Biochemist: The target is a four helix bundle protein from Robertkochia marina, and the binder is an 89-residue minibinder.

Target sequence: MMMTSRISYPQGNRRAQDLPVYKKAVEIFSMSRELVRLATADKNLLDMSLSRERLDRISSSLLSSSIGLAPSIAMVEGSPDPLMRIKSLRFLQQETGKLQRYCEQIDSRLGHSKTFVKRLQNEIVQFRKLQSHWVGRLRELN

Starting binder: MTIEEFKKRLKELKEAYEKDKDKIDQEEYKKKFRELAEFLLKELASGKSPFSSKQLKKRINWLMLMIKSAPLTPELLDYFFFMMEQFLR

Folding the sequences together gives this model.
Amino acid sequence: MMMTSRISYPQGNRRAQDLPVYKKAVEIFSMSRELVRLATADKNLLDMSLSRERLDRISSSLLSSSIGLAPSIAMVEGSPDPLMRIKSLRFLQQETGKLQRYCEQIDSRLGHSKTFVKRLQNEIVQFRKLQSHWVGRLRELN
Amino acid sequence: MTIEEFKKRLKELKEAYEKDKDKIDQEEYKKKFRELAEFLLKELASGKSPFSSKQLKKRINWLMLMIKSAPLTPELLDYFFFMMEQFLR
């Protein structure tokens, strides 16, 4: 007789997408995609990552880091495995710090005040605030 | 697997998902995503360029860990499809 899982996933997953931190992660991804499209002349991730141009390689890192934000939040909220929740949170925090660094590197290479890069940097600052509040709530519930 | 086969498999999987979003065979989708991710890692490890990004490999490995360990929610599926499409579009 095969044992049926008693672990419920559905409520955690739906709650994740309603979180302000999750919604901000999606916005940051959308903005990162637009920035990278303009900065690299619309290269794909493989071409960016293998490019001779350092701006393209930094852009590949920015985009790939932004892609992982929302999924990591969903993992923290929905995984039944406490170890996977901790690892996902650690990964999320590490990737968030890298996003700020990548934006600074892109900004310095553009050589001019760029409104869009500054808007993205501000959204990342807001994301870190939302992340901090969310993590605090998680610790209170545990 | 070739680049063209990768694109074909990804397109077919996305079309199947969009047809039947409410009824997803979790293990089937996880297996297919794992196969696609392993192809991408092989392409990055090929040695064809000295500029291969360690960060991109790290992100793909993290995604593989997520597909192994977590339920495939609509949000996660949307991100997996988008990332895979961005890789070789």
């Amino acid at each position: 007789m095969m044992m049926t899982s008693r672990i419920s996933y559905p409520q955690g997953n739906r709650r994740a997408q309603d979180l302000p931190v999750y919604k901000k992660a999606v916005e940051i991804f959308s903005m990162s995609r637009e920035l990278v499209r303009l900065a690299t002349a619309d290269k794909n991730l493989l071409d960016m990552s293998l490019s001779r141009e350092r701006l393209d390689r930094i852009s590949s890192s920015l985009l790939s880091s932004s892609i992982g934000l929302a999924p990591s939040i969903a993992m923290v909220e929905g995984s039944p495995d406490p170890l996977m929740r901790i690892k996902s949170l650690r990964f999320l925090q590490q990737e968030t710090g890298k996003l700020q660094r990548y934006c600074e590197q892109i900004d310095s290479r553009l050589g001019h005040s760029k409104t869009f890069v500054k808007r993205l940097q501000n959204e990342i600052v807001q994301f870190r605030k939302l992340q901090s509040h969310w993590v605090g709530r998680l610790r209170e519930l545990n | 697997m070739t680049i063209e086969e990768f694109k074909k498999r990804l397109k077919e999987l996305k079309e199947a998902y969009e047809k039947d979003k409410d009824k997803i065979d979790q293990e089937e989708y996880k297996k297919k995503f794992r196969e696609l991710a392993e192809f991408l890692l092989k392409e990055l490890a090929s040695g064809k360029s000295p500029f291969s990004s360690k960060q991109l490999k790290k992100r793909i490995n993290w995604l593989m860990l997520m597909i192994k360990s977590a339920p495939l929610t609509p949000e996660l599926l949307d991100y997996f499809f988008f990332m895979m499409e961005q890789f070789l579009r």

Where do they meet?

Structural biologist: The site runs from the target's L45 and L46, across I67, P71 and M75, to M84 and F91, with charged residues such as D42, E95 and K98 alongside. The binder covers it mainly with helices 3 and 4. All structures and effects on binding here come from computational prediction, not laboratory measurement.

Biochemist: Each step modifies the parent sequence, the best design so far. Is W62N favourable for binding?

Structural biologist: No, it is predicted to be unfavourable. In helix 3, W62 hydrogen-bonds to target S72 and rests against S88 and F91. The much smaller asparagine only grazes F91 and the binder shifts, so lost packing is a likely cause.

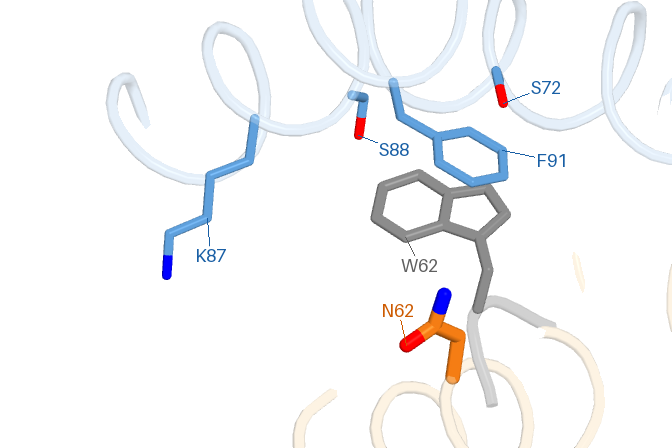
W62N beside target S72, S88 and F91, with the old side chain gray, the new one orange and target residues blue. Here and below, any dashes link polar atoms that lie close in one sampled model; a bond that most other predictions lack is treated as absent in the text.

Biochemist: Rate R59M/L88Y/R89G: helps, hurts or neutral?

Structural biologist: It hurts predicted binding badly, leaving no reliable placement. In the parent sequence, R59 and R89 form salt bridges with target E95 and D42, and L88 touches target L46. Removing both charges may matter, but the mutations cannot be separated.

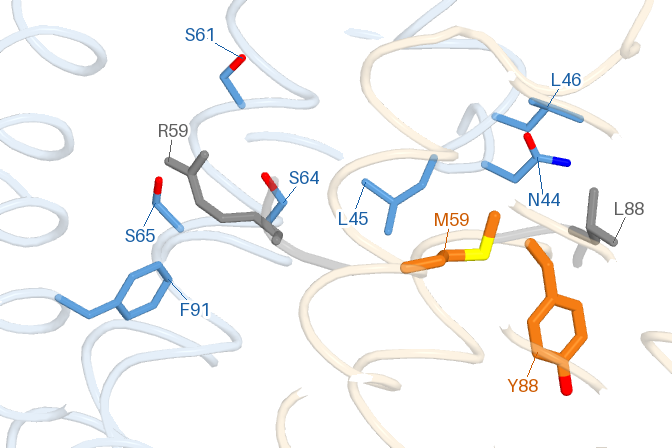
R59M and L88Y overlaid on the parent pose, near target L46, S64 and S65.

Biochemist: Is binding preserved with P71M?

Structural biologist: No, it is predicted to fall sharply, and the docking becomes uncertain. This binder loop proline has no stable target contact, so contacts don't explain the loss. Its rigid ring may help shape the turn before helix 4.

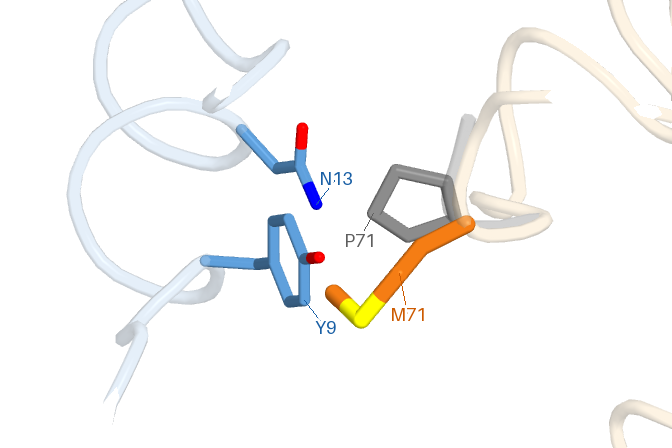
P71M overlaid on the parent pose, with target Y9 and N13.

Biochemist: Does K58M/R59L/E75D enhance binding?

Structural biologist: No, it greatly reduces modelled binding, and no dependable arrangement emerges. Replacing K58 removes a positive charge near target K98, but leucine cannot keep R59's salt bridge to target E95. Aspartate may also be too short for E75's hydrogen bond to target Q17.

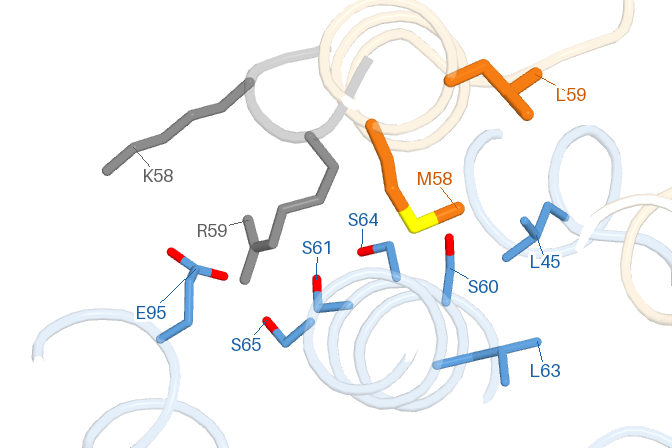
R59L and K58M overlaid on the parent pose, near target S64, S65 and E95.

Biochemist: Is W62N/P71E/M83Q a favourable change?

Structural biologist: No, the prediction is strongly unfavourable. N62 keeps only F91 of the tryptophan's target partners, and E71 finds no steady partner. M83 in helix 4 lies against target I67, whereas polar glutamine just brushes it. The binder shifts, plausibly because two hydrophobic contacts erode together.

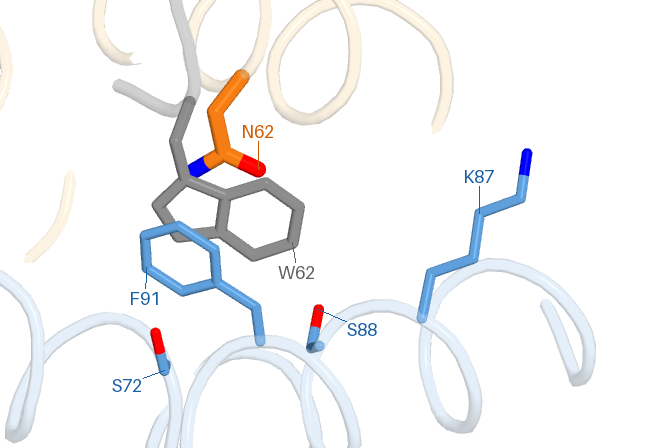
W62N with target S72, K87, S88 and F91.

Biochemist: Does P71W/T73G/F82M help, hurt or make no difference?

Structural biologist: It hurts, by prediction. W71 gains contacts with target M75, S79 and P80, while position 73 stays out of contact. M82 keeps target F29 but loses R33, and the pose moves. Changing the loop's backbone flexibility may cost more than the added packing returns.

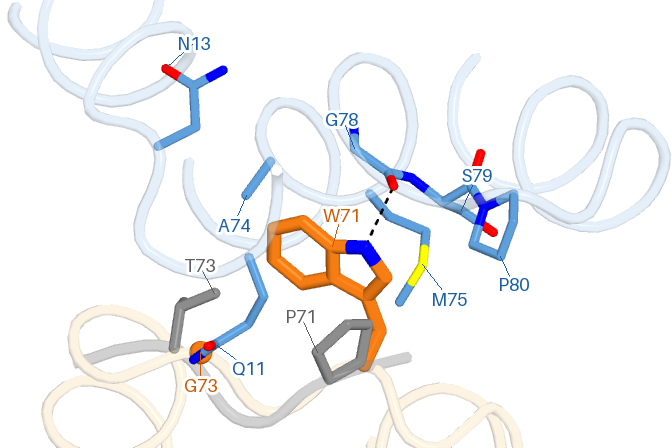
P71W and T73G near target M75, S79 and P80.

Biochemist: Does binding hold up with F87K?

Structural biologist: No, computed binding drops steeply, with no trustworthy pose. F87, at the end of helix 4, sits against target L45 and L46 and makes a backbone hydrogen bond to L46. A charged lysine probably suits those oily leucines poorly.

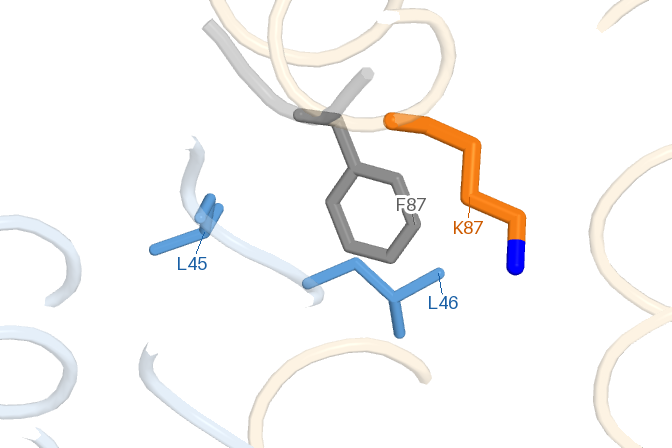
F87K beside target L45 and L46.

Biochemist: Does Q55L strengthen binding?

Structural biologist: No, it is expected to weaken it. Q55 in helix 3 hydrogen-bonds to target K98. Leucine touches target S61 instead and offers no side-chain hydrogen bond, suggesting that a polar group fits better here.

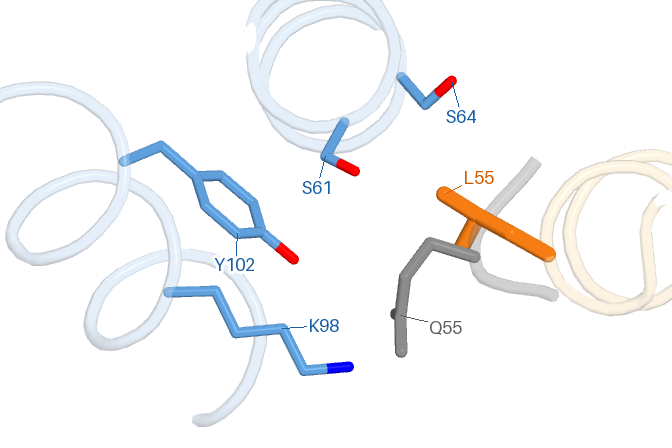
Q55L among target S61, S64, K98 and Y102.

Biochemist: Would you call S49V/T73Q/Q86L favourable?

Structural biologist: No, it is highly unfavourable in the model, which cannot place the binder with confidence. In the parent sequence, S49 hydrogen-bonds to the backbone of target L50, Q86 pairs backbones with target L45, and T73 has no lasting contact. The new hydrophobic side chains might disturb those bonds, though no single mutation can be blamed.

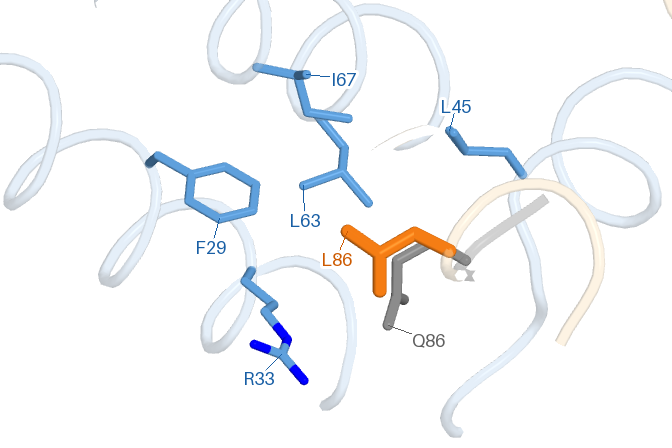
Q86L with target F29, L45 and I67.

Biochemist: How do you rate L56N?

Structural biologist: It hurts predicted binding. L56 in helix 3 only skims target L45, S49, S60 and S64; asparagine skims L46, and the binder moves. Such light contacts explain little, though leucine may support the helix better.

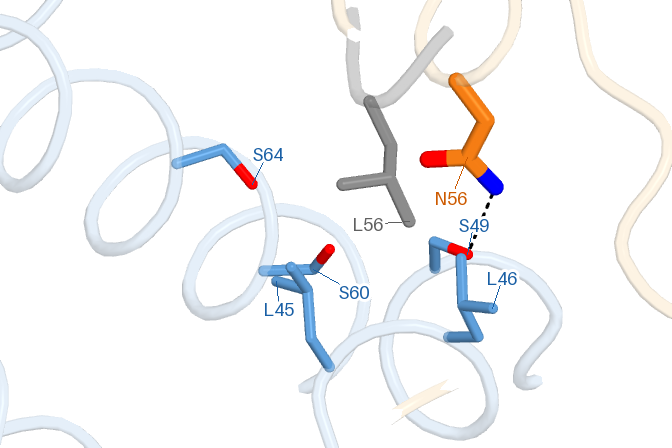
L56N near target L45, L46, S49, S60 and S64.

Biochemist: Is binding preserved with Y79I?

Structural biologist: Preserved and improved, the prediction says, so this becomes the parent sequence. Y79 in helix 4 contacts target V26, F29, A70 and P71; isoleucine keeps just F29 and P71. The binder resettles, with W62 reaching target M75 and R59 bonding to the backbone of target S64, although Q55 loses target K98. A smaller hydrophobic residue may let the helices seat better.

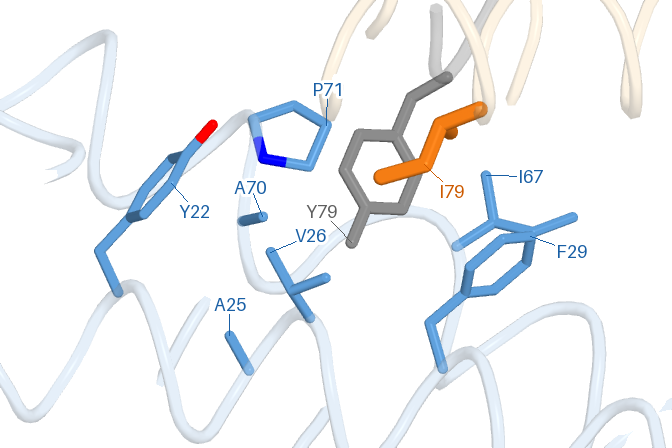
Y79I among target V26, F29, A70 and P71.

Biochemist: Does F51K/Q55E/W62N enhance binding?

Structural biologist: No, modelled binding is about unaltered. K51 gives up the phenylalanine's contact with target L46, and position 55 has no steady partner before or after. N62 trades broad packing for a glancing touch on target F91. The contacts don't explain why this is tolerated, but the cost of W62N seems to depend on context.

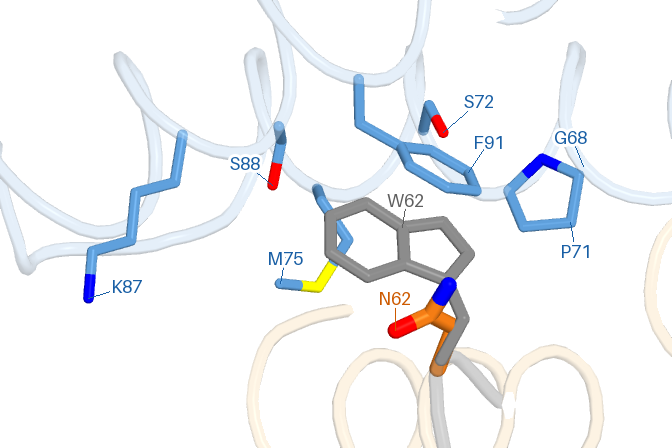
W62N with target S72, M75, S88 and F91.

Biochemist: Is F6Y/R59H/F82M favourable?

Structural biologist: Yes, it is predicted to be favourable, and all three mutations join Y79I in the parent sequence. H59 keeps the bond to target S64's backbone, exchanges the E95 salt bridge for a hydrogen bond, and packs against F91 and E95. M82 retains target F29 but sheds R33, L63 and I67, while position 6 stays off the interface. A compact polar ring plausibly suits the mixed surface around position 59, but the pose shifts and no mutation earns sole credit.

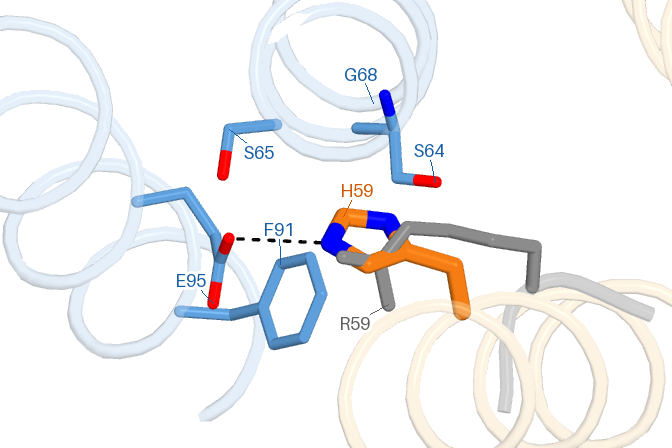
R59H beside target S64, F91 and E95.

Biochemist: Rate L65E: helps, hurts or neutral?

Structural biologist: Neutral in the prediction, so it is not kept. Like leucine, glutamate at this helix 3 position touches target M84, and it adds a salt bridge to K87. The cost of taking water away from the charges may offset that gain.

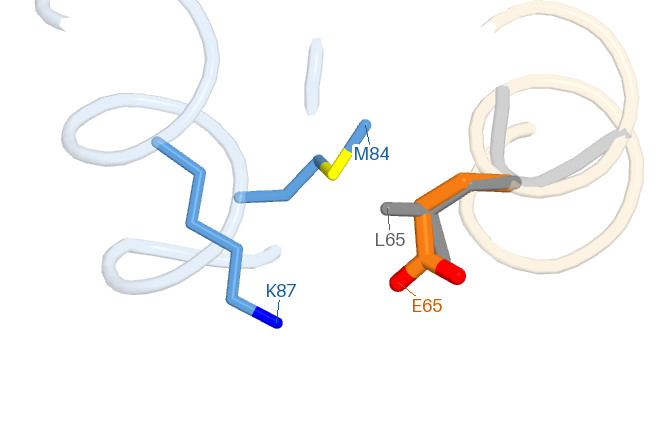
L65E with target M84 and K87.

Biochemist: Is binding maintained with M66K/M82F/F87Y?

Structural biologist: No, it is predicted to be greatly reduced. K66 keeps methionine's contacts with target P71 and M75 and hydrogen-bonds to S88, but brings charge onto a hydrophobic patch. F82 regains its wider contacts, while Y87 loses target L45 and L46 as the binder shifts. The changes at 66 and 87 are the likelier culprits.

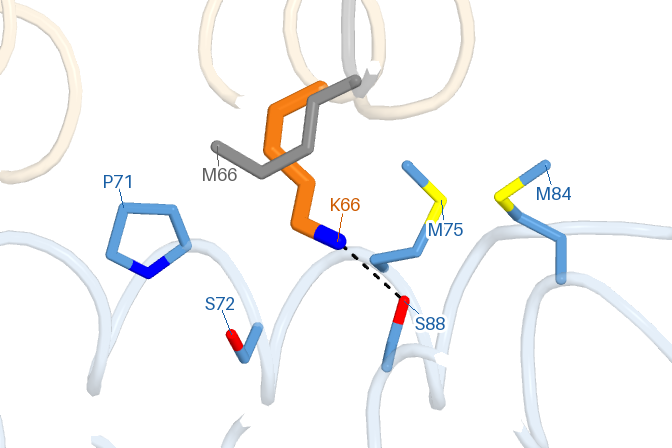
M66K near target P71, M75 and S88.

Biochemist: Does L65A improve binding?

Structural biologist: No, computed binding is essentially unchanged, and the parent sequence stands. Alanine scarcely reaches target M84, which leucine rests against. Together with L65E, this suggests the contact contributes little.

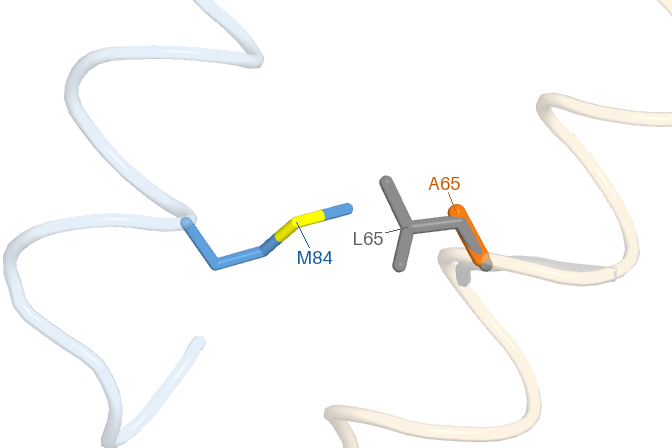
L65A beside target M84.

Biochemist: Is E75Y a favourable mutation?

Structural biologist: No, it is predicted to be very unfavourable, and the binder's placement becomes unreliable. E75, early in helix 4, touches target A16 and hydrogen-bonds to the backbone of Q17. A bulky tyrosine probably cannot reproduce that geometry.

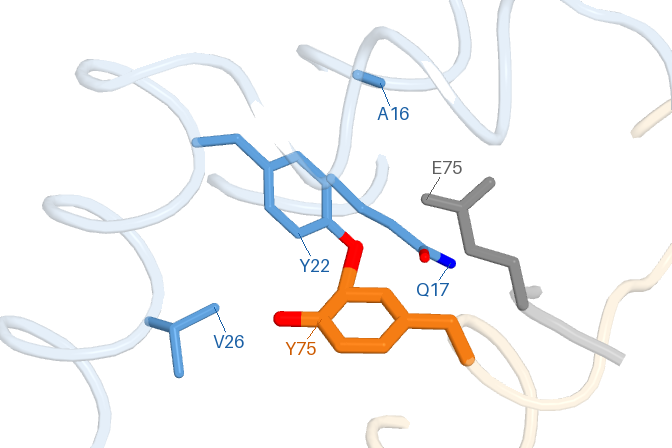
E75Y with target A16, Q17 and Y22.

Biochemist: Does L88F help, hurt or do neither?

Structural biologist: It hurts modelled binding. Either residue in the binder's tail contacts target L46, but with phenylalanine the neighbouring R89 loses its backbone hydrogen bond to target N44. The larger ring may displace the tail, even though Q86 gains contact with target L45.

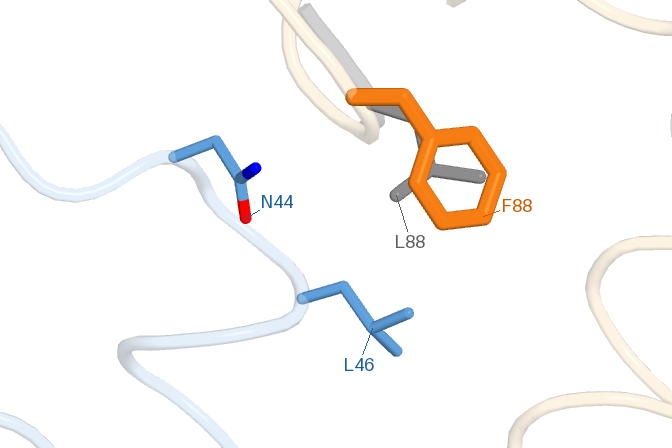
L88F beside target N44 and L46.

Biochemist: Is binding preserved with F51M?

Structural biologist: No, it is expected to decline. In this parent sequence, loop residue F51 lies against target S51, R52 and R57. Methionine holds none of them, and binder S49 loses its bond to target L50's backbone. A flat aromatic ring may suit those arginines better in this pose.

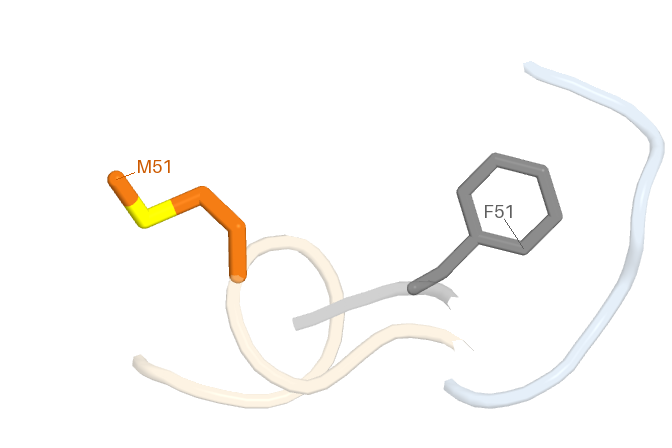
F51M, with the parent binder overlaid on the variant's pose.

Biochemist: Which design comes out best overall?

Structural biologist: The one carrying F6Y/R59H/Y79I/F82M. Its predicted binding is far better than the starting design's, and its interface is modelled with confidence.

Final binder: MTIEEYKKRLKELKEAYEKDKDKIDQEEYKKKFRELAEFLLKELASGKSPFSSKQLKKHINWLMLMIKSAPLTPELLDIFFMMMEQFLR

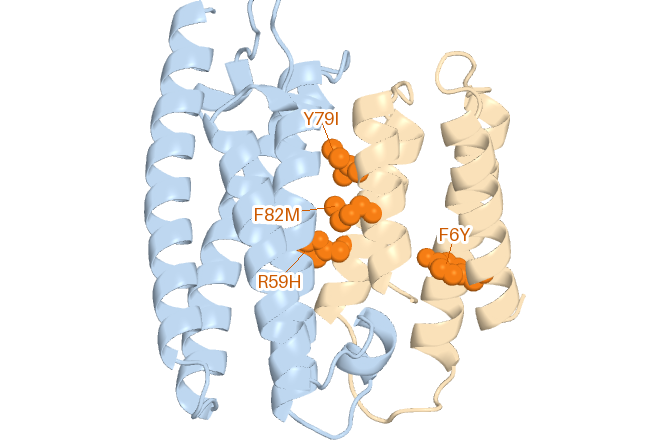
The final complex, with the target pale blue, the binder pale orange and the side chains of F6Y/R59H/Y79I/F82M as orange spheres.

Biochemist: So what does this target want from a binder?

Structural biologist: The predictions favour a hydrophobic centre, with binder M66, I79 and M83 covering target I67, P71 and M75. Isoleucine over tyrosine at 79 is the one gain traced to a single mutation. On helix 3, they favour hydrogen-bonding residues at 55 and 59 facing target E95 and K98, with histidine at 59 supported only alongside Y6 and M82. Aromatics at 62, against target F91, and at 51, against target R52 and R57, are generally preferred, although one combination does without both.

At the edges, the predictions favour keeping E75 by target Q17, F87 and L88 on the target's L45 and L46 patch, and R89 paired with target D42. Binder position 65 is tolerant. They argue against replacing the binder's loop proline 71 or L56, putting bulky rings at 75 or 88, and bringing charged or polar groups onto the hydrophobic patches.